The starting design was a nanobody modelled against a DUF6894 domain-containing protein from Pseudomonadota, with its CDR3 running alongside a target strand.

Target sequence: MPRYFFNVRHRPGPAGLAEDREGDELVDVAAAREHALSEAKAVIARDDRPATIRDWMDCSFEITDGDGQLVLTVPFSDTVQEQDED

Starting nanobody: QWQLVESGGGLVQAGGSLRLSCTASGFTNPILYMGWYRQTAGNEREWVAFINTRLTADYADSVEGRFTISRDNAKNTVYLQMNSLKPEDTAVYYCAALVENVGSTYLILYWGQGTPVTVSS

Co-folded model of the target and the binder:
């Protein structure tokens, strides 16, 4: 299976990217997107520090493949739906 | 079944203060954060402040130092103390609850009906 790397963009520029050196084996890019949403949800649900609340509202995953190519960007805010979708 | 009930809005002169409150009830899933957004006509809602159940709070840059969010967990009520108000703070203020959607990859952001705040110069 392809390996995808879930790098976290905190701020613009090279110093603002936290690299995922381990990665995860997933069947395709759609699976990588679902994994990123699940991880962002878990971070949002567990994080209780004030600075990180503001920080993760502006964070995204920059997902790269085994060749280092950026294949998808997933904002953390994509995990949030509004209540009026009933 | 769920409700977010806001109060405390109104008209105030610049430099003045207001205190908003919001009570949450009828939620069956965990409420992770409660807080406030605000909206001016023709614009998107803007995040103002959030607070979690451990009373850890965060604020938008435009209000930090002037607004204070607090929470009474026993009453499931959140408060926004708004000091040093400016005409730019004029908006409809919405209580918001970020709730875990158990069994989903998504979180749900619930809205109150909004309470108007007008700051006159």
């Amino acid at each position: 299976m392809p390996r995808y790397f879930f790098n976290v963009r905190h701020r613009p520029g090279p110093a603002g990217l936290a690299e995922d050196r381990e990665g995860d084996e997933l069947v395709d890019v759609a699976a990588a997107r679902e994994h990123a949403l699940s991880e962002a949800k878990a971070v949002i649900a567990r994080d209780d520090r004030p600075a990180t609340i503001r920080d993760w509202m502006d964070c995204s995953f920059e997902i790269t493949d085994g060749d280092g190519q950026l294949v998808l960007t997933v904002p953390f805010s994509d995990t949030v739906q509004e209540q009026d979708e009933d | 079944q769920w409700q977010l009930v806001e109060s405390g809005g109104g008209l105030v002169q610049a430099g003045g203060s207001l205190r908003l409150s919001c009570t949450a009830s009828g939620f069956t899933n965990p409420i992770l954060y409660m807080g406030w957004y605000r909206q001016t006509a023709g614009n998107e809602r803007e995040w103002v402040a959030f607070i979690n159940t451990r009373l850890t709070a965060d604020y938008a840059d435009s209000v930090e130092g002037r607004f204070t969010i607090s929470r009474d967990n026993a009453k499931n009520t959140v408060y926004l103390q708004m000091n040093s108000l400016k005409p730019e703070d004029t908006a409809v203020y919405y209580c918001a609850a970020l709730v875990e959607n158990v069994g989903s990859t998504y979180l749900i952001l619930y809205w109150g009906q909004g309470t108007p705040v007008t700051v006159s110069s």

Residues are numbered sequentially along each chain, not by an antibody scheme. The binder's L107 and L109 paired backbone to backbone with target T79, Q81 and Q83, and the L107 side chain rested on target K41 and I44 in a helix. CDR1 and CDR2 met target A45, P50, I53 and R54, with framework residues adding contacts. All structures and binding effects described here were computed from predictions of the interface, and none was measured.

The L107M edit in CDR3 was predicted to be neutral. Methionine kept leucine's packing against target K41 and I44 and its backbone pairing with target T79 and Q81, which suggests that a similarly sized hydrophobic side chain could do the same job. The starting design remained the running best.

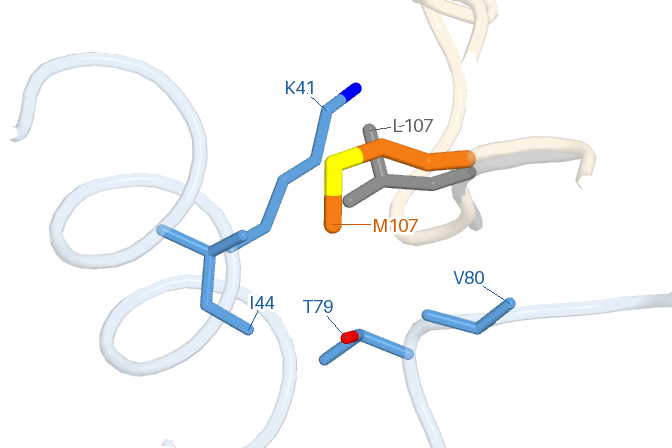
L107M beside target K41, I44, T79 and V80, with the old side chain in gray, the new one in orange and target residues in blue. Here and below, any dashes link polar atoms that lie close in one sampled model; the text follows the consensus of the predictions, so the two can differ.

Y59P, in CDR2, left computed binding about where it was. Tyrosine's backbone had formed a hydrogen bond with target R54, whereas proline only grazed that residue, so the bond appeared dispensable. Tyrosine was retained.

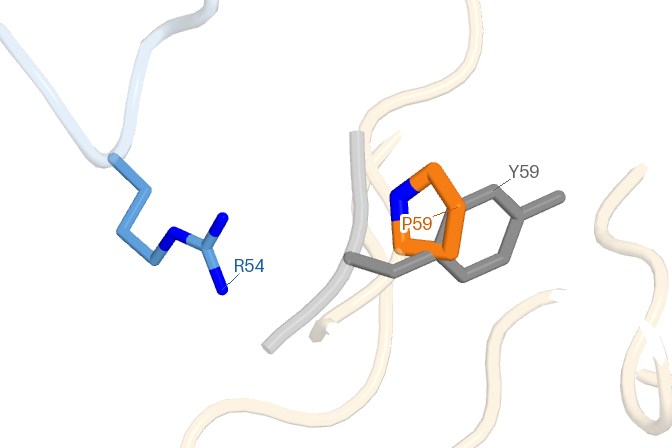
The binder's Y59P edit near target R54.

The L107N mutant was a poorer predicted binder and was dropped. It could not be placed confidently on the target, so its contacts are unknown. A plausible reading is that a small polar amide could not replace leucine's hydrophobic packing against target I44 and the aliphatic stem of K41.

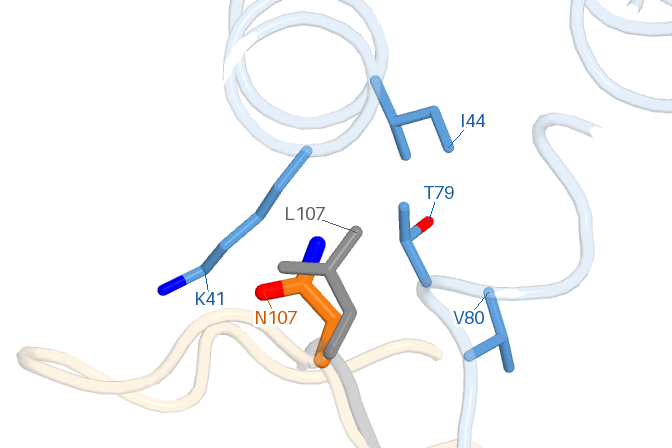
L107N shown with target K41, I44, T79 and V80.

With Y106S in CDR3, predicted affinity was essentially unchanged. Tyrosine had lain against target T79 and Q81, and serine kept only the latter. The neighboring binder residue T105 settled against target L37 and S38, perhaps offsetting the missing ring. The edit was not kept.

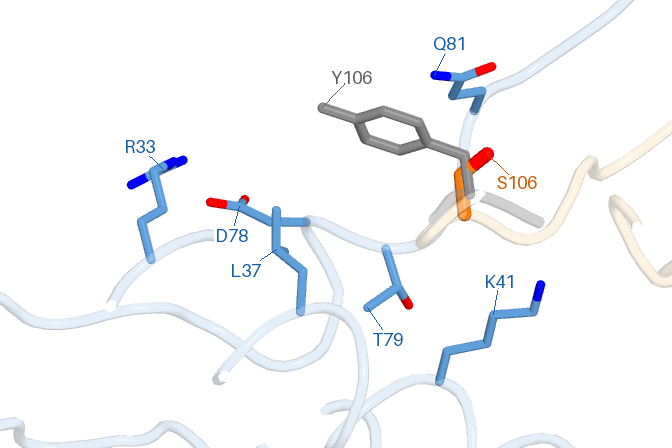
Y106S among target R33, L37, K41, D78, T79 and Q81.

T105P, also in CDR3, was predicted to improve binding. Threonine had only skimmed the target, but proline packed against target L37 and its backbone formed a hydrogen bond with target T79. The ring may have steadied the loop just before its paired strand. Binder E100 also gained a salt bridge to target K41, although that had appeared in neutral mutants too. This mutant became the running best.

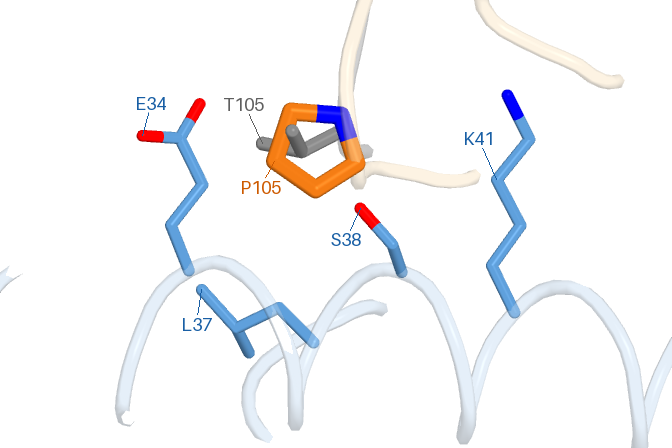
T105P next to target E34, L37, S38 and K41.

Computed binding went down when N52M was added in CDR2. Methionine pressed against target D47, which asparagine had scarcely reached, while binder P105 lost its hydrogen bond to target T79 and binder L107 lost contact with target V80. A longer nonpolar side chain beside a carboxylate may have shifted the fit, and the edit was discarded.

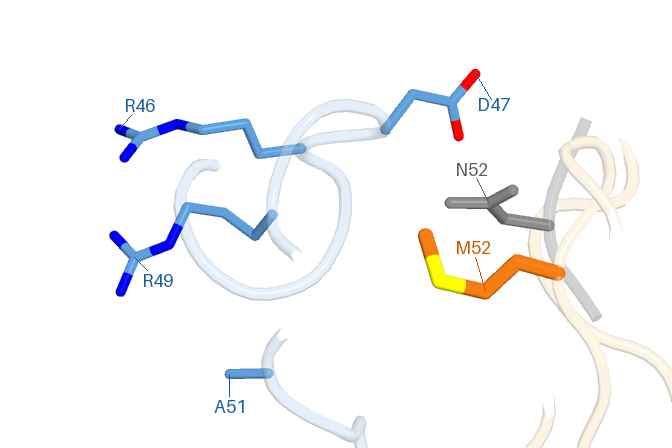
N52M with target R46, D47, R49 and A51.

The R54N edit in the binder's CDR2 made little difference to predicted affinity. Arginine had engaged target D47 through packing, a salt bridge and a hydrogen bond to its backbone, while asparagine found no lasting partner. Charge pairs can repay little more than the cost of shedding water, which may have applied here. Arginine stayed.

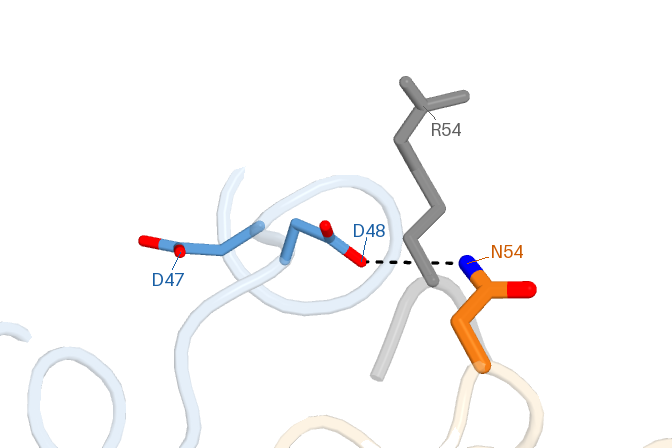
The binder's R54N edit beside target D47 and D48.

Y59N was neither a better nor a poorer predicted binder than the running best. By this stage tyrosine merely brushed target R54, and asparagine made no consistent contact, so there was probably little to lose. The edit was set aside.

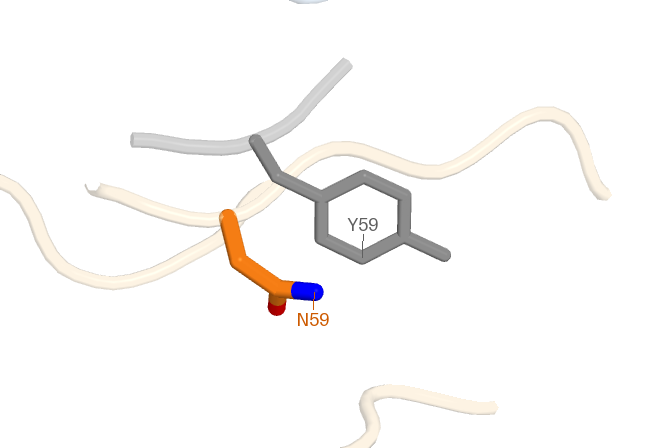
Y59N, with no target residue close enough to be drawn.

Y59G, which removed that side chain altogether, was predicted to be neutral. Glycine's backbone formed a hydrogen bond with target R54 in place of tyrosine's glancing contact. Packing was both gained and lost elsewhere, apparently to no net effect. The running best still carried T105P alone.

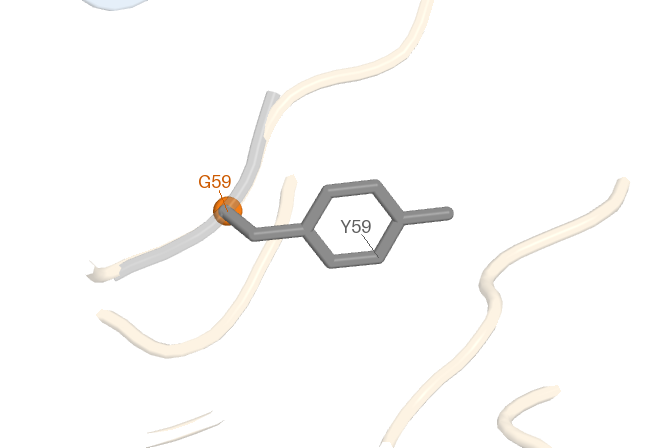
Y59G, with the old binder laid onto the new pose and no target residue near enough to be drawn.

Predicted affinity was higher with L107F in CDR3. Phenylalanine preserved the backbone pairing and the contacts with target K41 and I44, and it packed against target A45 and T79 while leaving V80. Some CDR1 and CDR2 contacts rearranged as well. Taken with the methionine and asparagine results, this suggests a hydrophobic site between helix and strand that an aromatic ring filled more fully. L107F joined T105P in the running best.

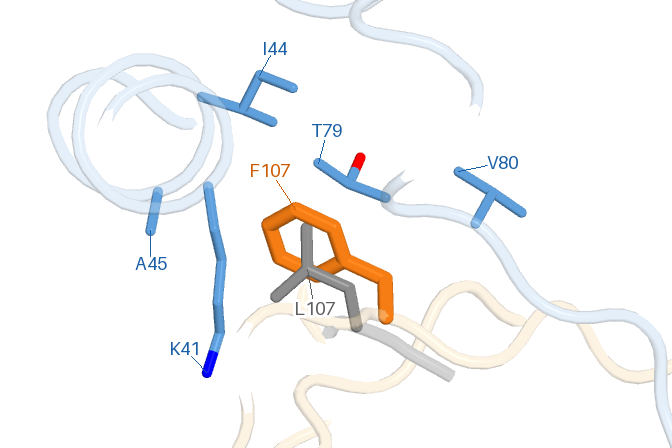
L107F among target K41, I44, A45, T79 and V80.

S104A, in the same loop, was predicted to be deleterious and was not carried forward. Alanine retained serine's backbone hydrogen bond to target K41, and the only contact lost was between binder Y106 and target L37. The contacts did not clearly explain the result, though the serine hydroxyl may have helped to shape the loop.

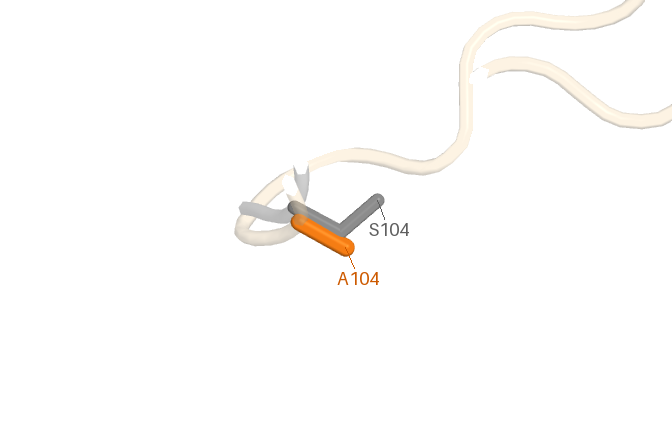
S104A, with no target residue within drawing range.

The Y33I mutant, edited in CDR1, was a better predicted binder. Tyrosine had rested on target I53, and isoleucine reached both I53 and P50. In the binder's framework, W47 also met target P50, and W2 gained contact with target D84 and E85. A compact, branched side chain probably let this nonpolar patch sit more snugly against the nanobody. Y33I was added to the running best.

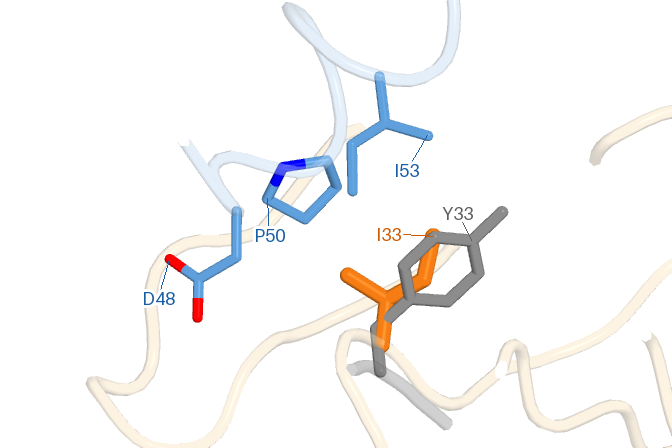
Y33I beside target D48, P50 and I53.

When the binder's R54N edit was repeated on this background, computed binding held steady. Arginine's salt bridge now went to target D48, and asparagine again had no stable contact. The charge pair seemed to contribute little with either partner, and the edit was not adopted.

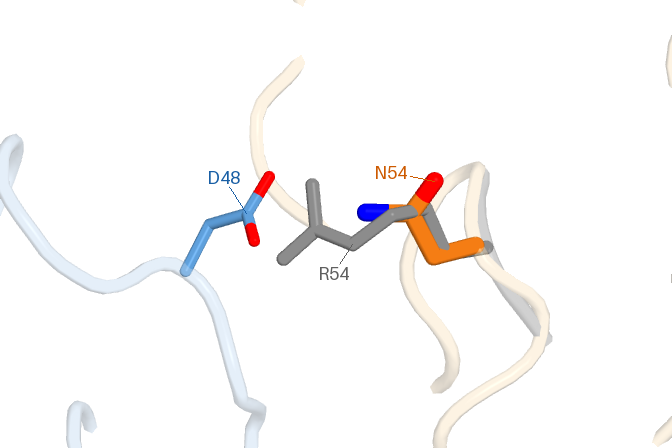
The binder's R54N edit near target D48.

Y59D had no appreciable effect on predicted affinity and was left out. Aspartate, like tyrosine, made only marginal contact with target R54, and no salt bridge formed despite the opposite charges. Along with proline, asparagine and glycine, it pointed to a position whose side chain mattered little to the interface.

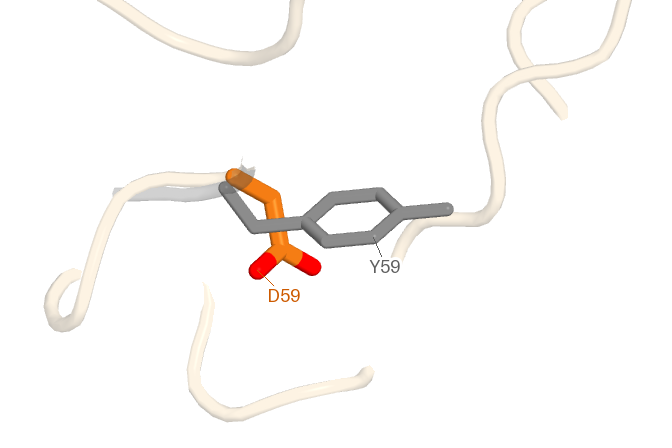
Y59D, with no target residue near enough to appear.

L109V in CDR3 gave an equivalent predicted binder. Valine kept leucine's backbone pairing with target Q81 and Q83 and added packing against target V80 and E82. However, binder W2 lost contact with target D84 and E85, and binder W111 lost its backbone bond to target Q83. These changes may have cancelled out, and leucine was kept.

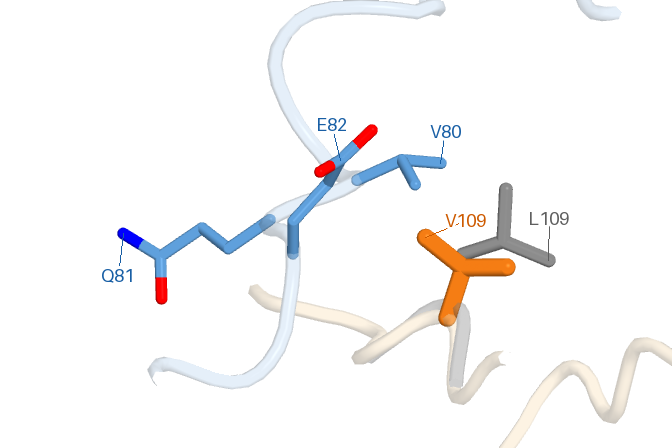
L109V alongside target V80, Q81 and E82.

The CDR3 edit L98M was predicted to leave binding about the same. Leucine had bridged target I53 and V80, while methionine packed against I53 alone, which suggests some latitude in the shape of this hydrophobic side chain. The running best did not change.

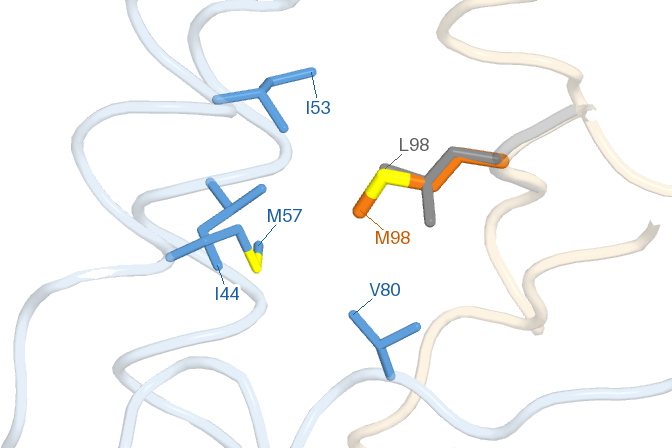
L98M with target I44, I53, M57 and V80.

The best design overall combined Y33I, T105P and L107F, and it was a far better predicted binder than the starting nanobody.

Final sequence: QWQLVESGGGLVQAGGSLRLSCTASGFTNPILIMGWYRQTAGNEREWVAFINTRLTADYADSVEGRFTISRDNAKNTVYLQMNSLKPEDTAVYYCAALVENVGSPYFILYWGQGTPVTVSS

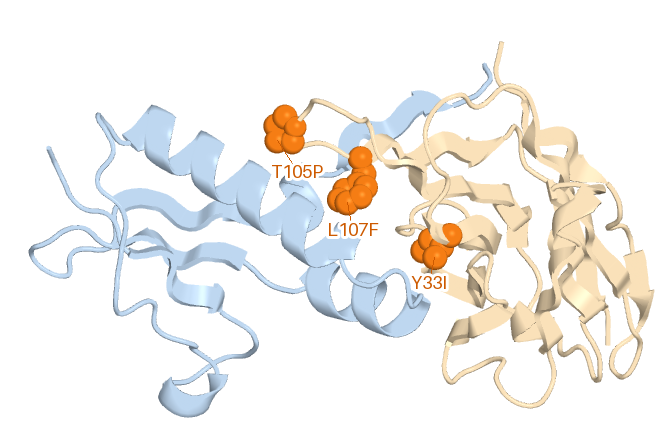
The whole final complex, with the target in pale blue, the binder in pale orange and the side chains changed by Y33I, T105P and L107F as orange spheres.

For this target, the predictions favored a CDR3 that paired its backbone with target T79, Q81 and Q83 while laying hydrophobic side chains on the nearby helix. Of the residues tried, phenylalanine did best at binder position 107, against target K41, I44 and A45. Proline was preferred at binder position 105, against target L37, with serine just before it. The target's P50 and I53 patch favored a compact hydrophobic residue, isoleucine, over tyrosine at binder position 33.

Binder positions 54 and 59 were indifferent to the substitutions tried, and Y106S, L109V and L98M were tolerated without predicted gain, so a contact gained or lost was not by itself a reliable guide. The binder changes that the predictions disfavored were a small polar residue at 107, the longer nonpolar methionine at 52, and removal of the serine hydroxyl at 104.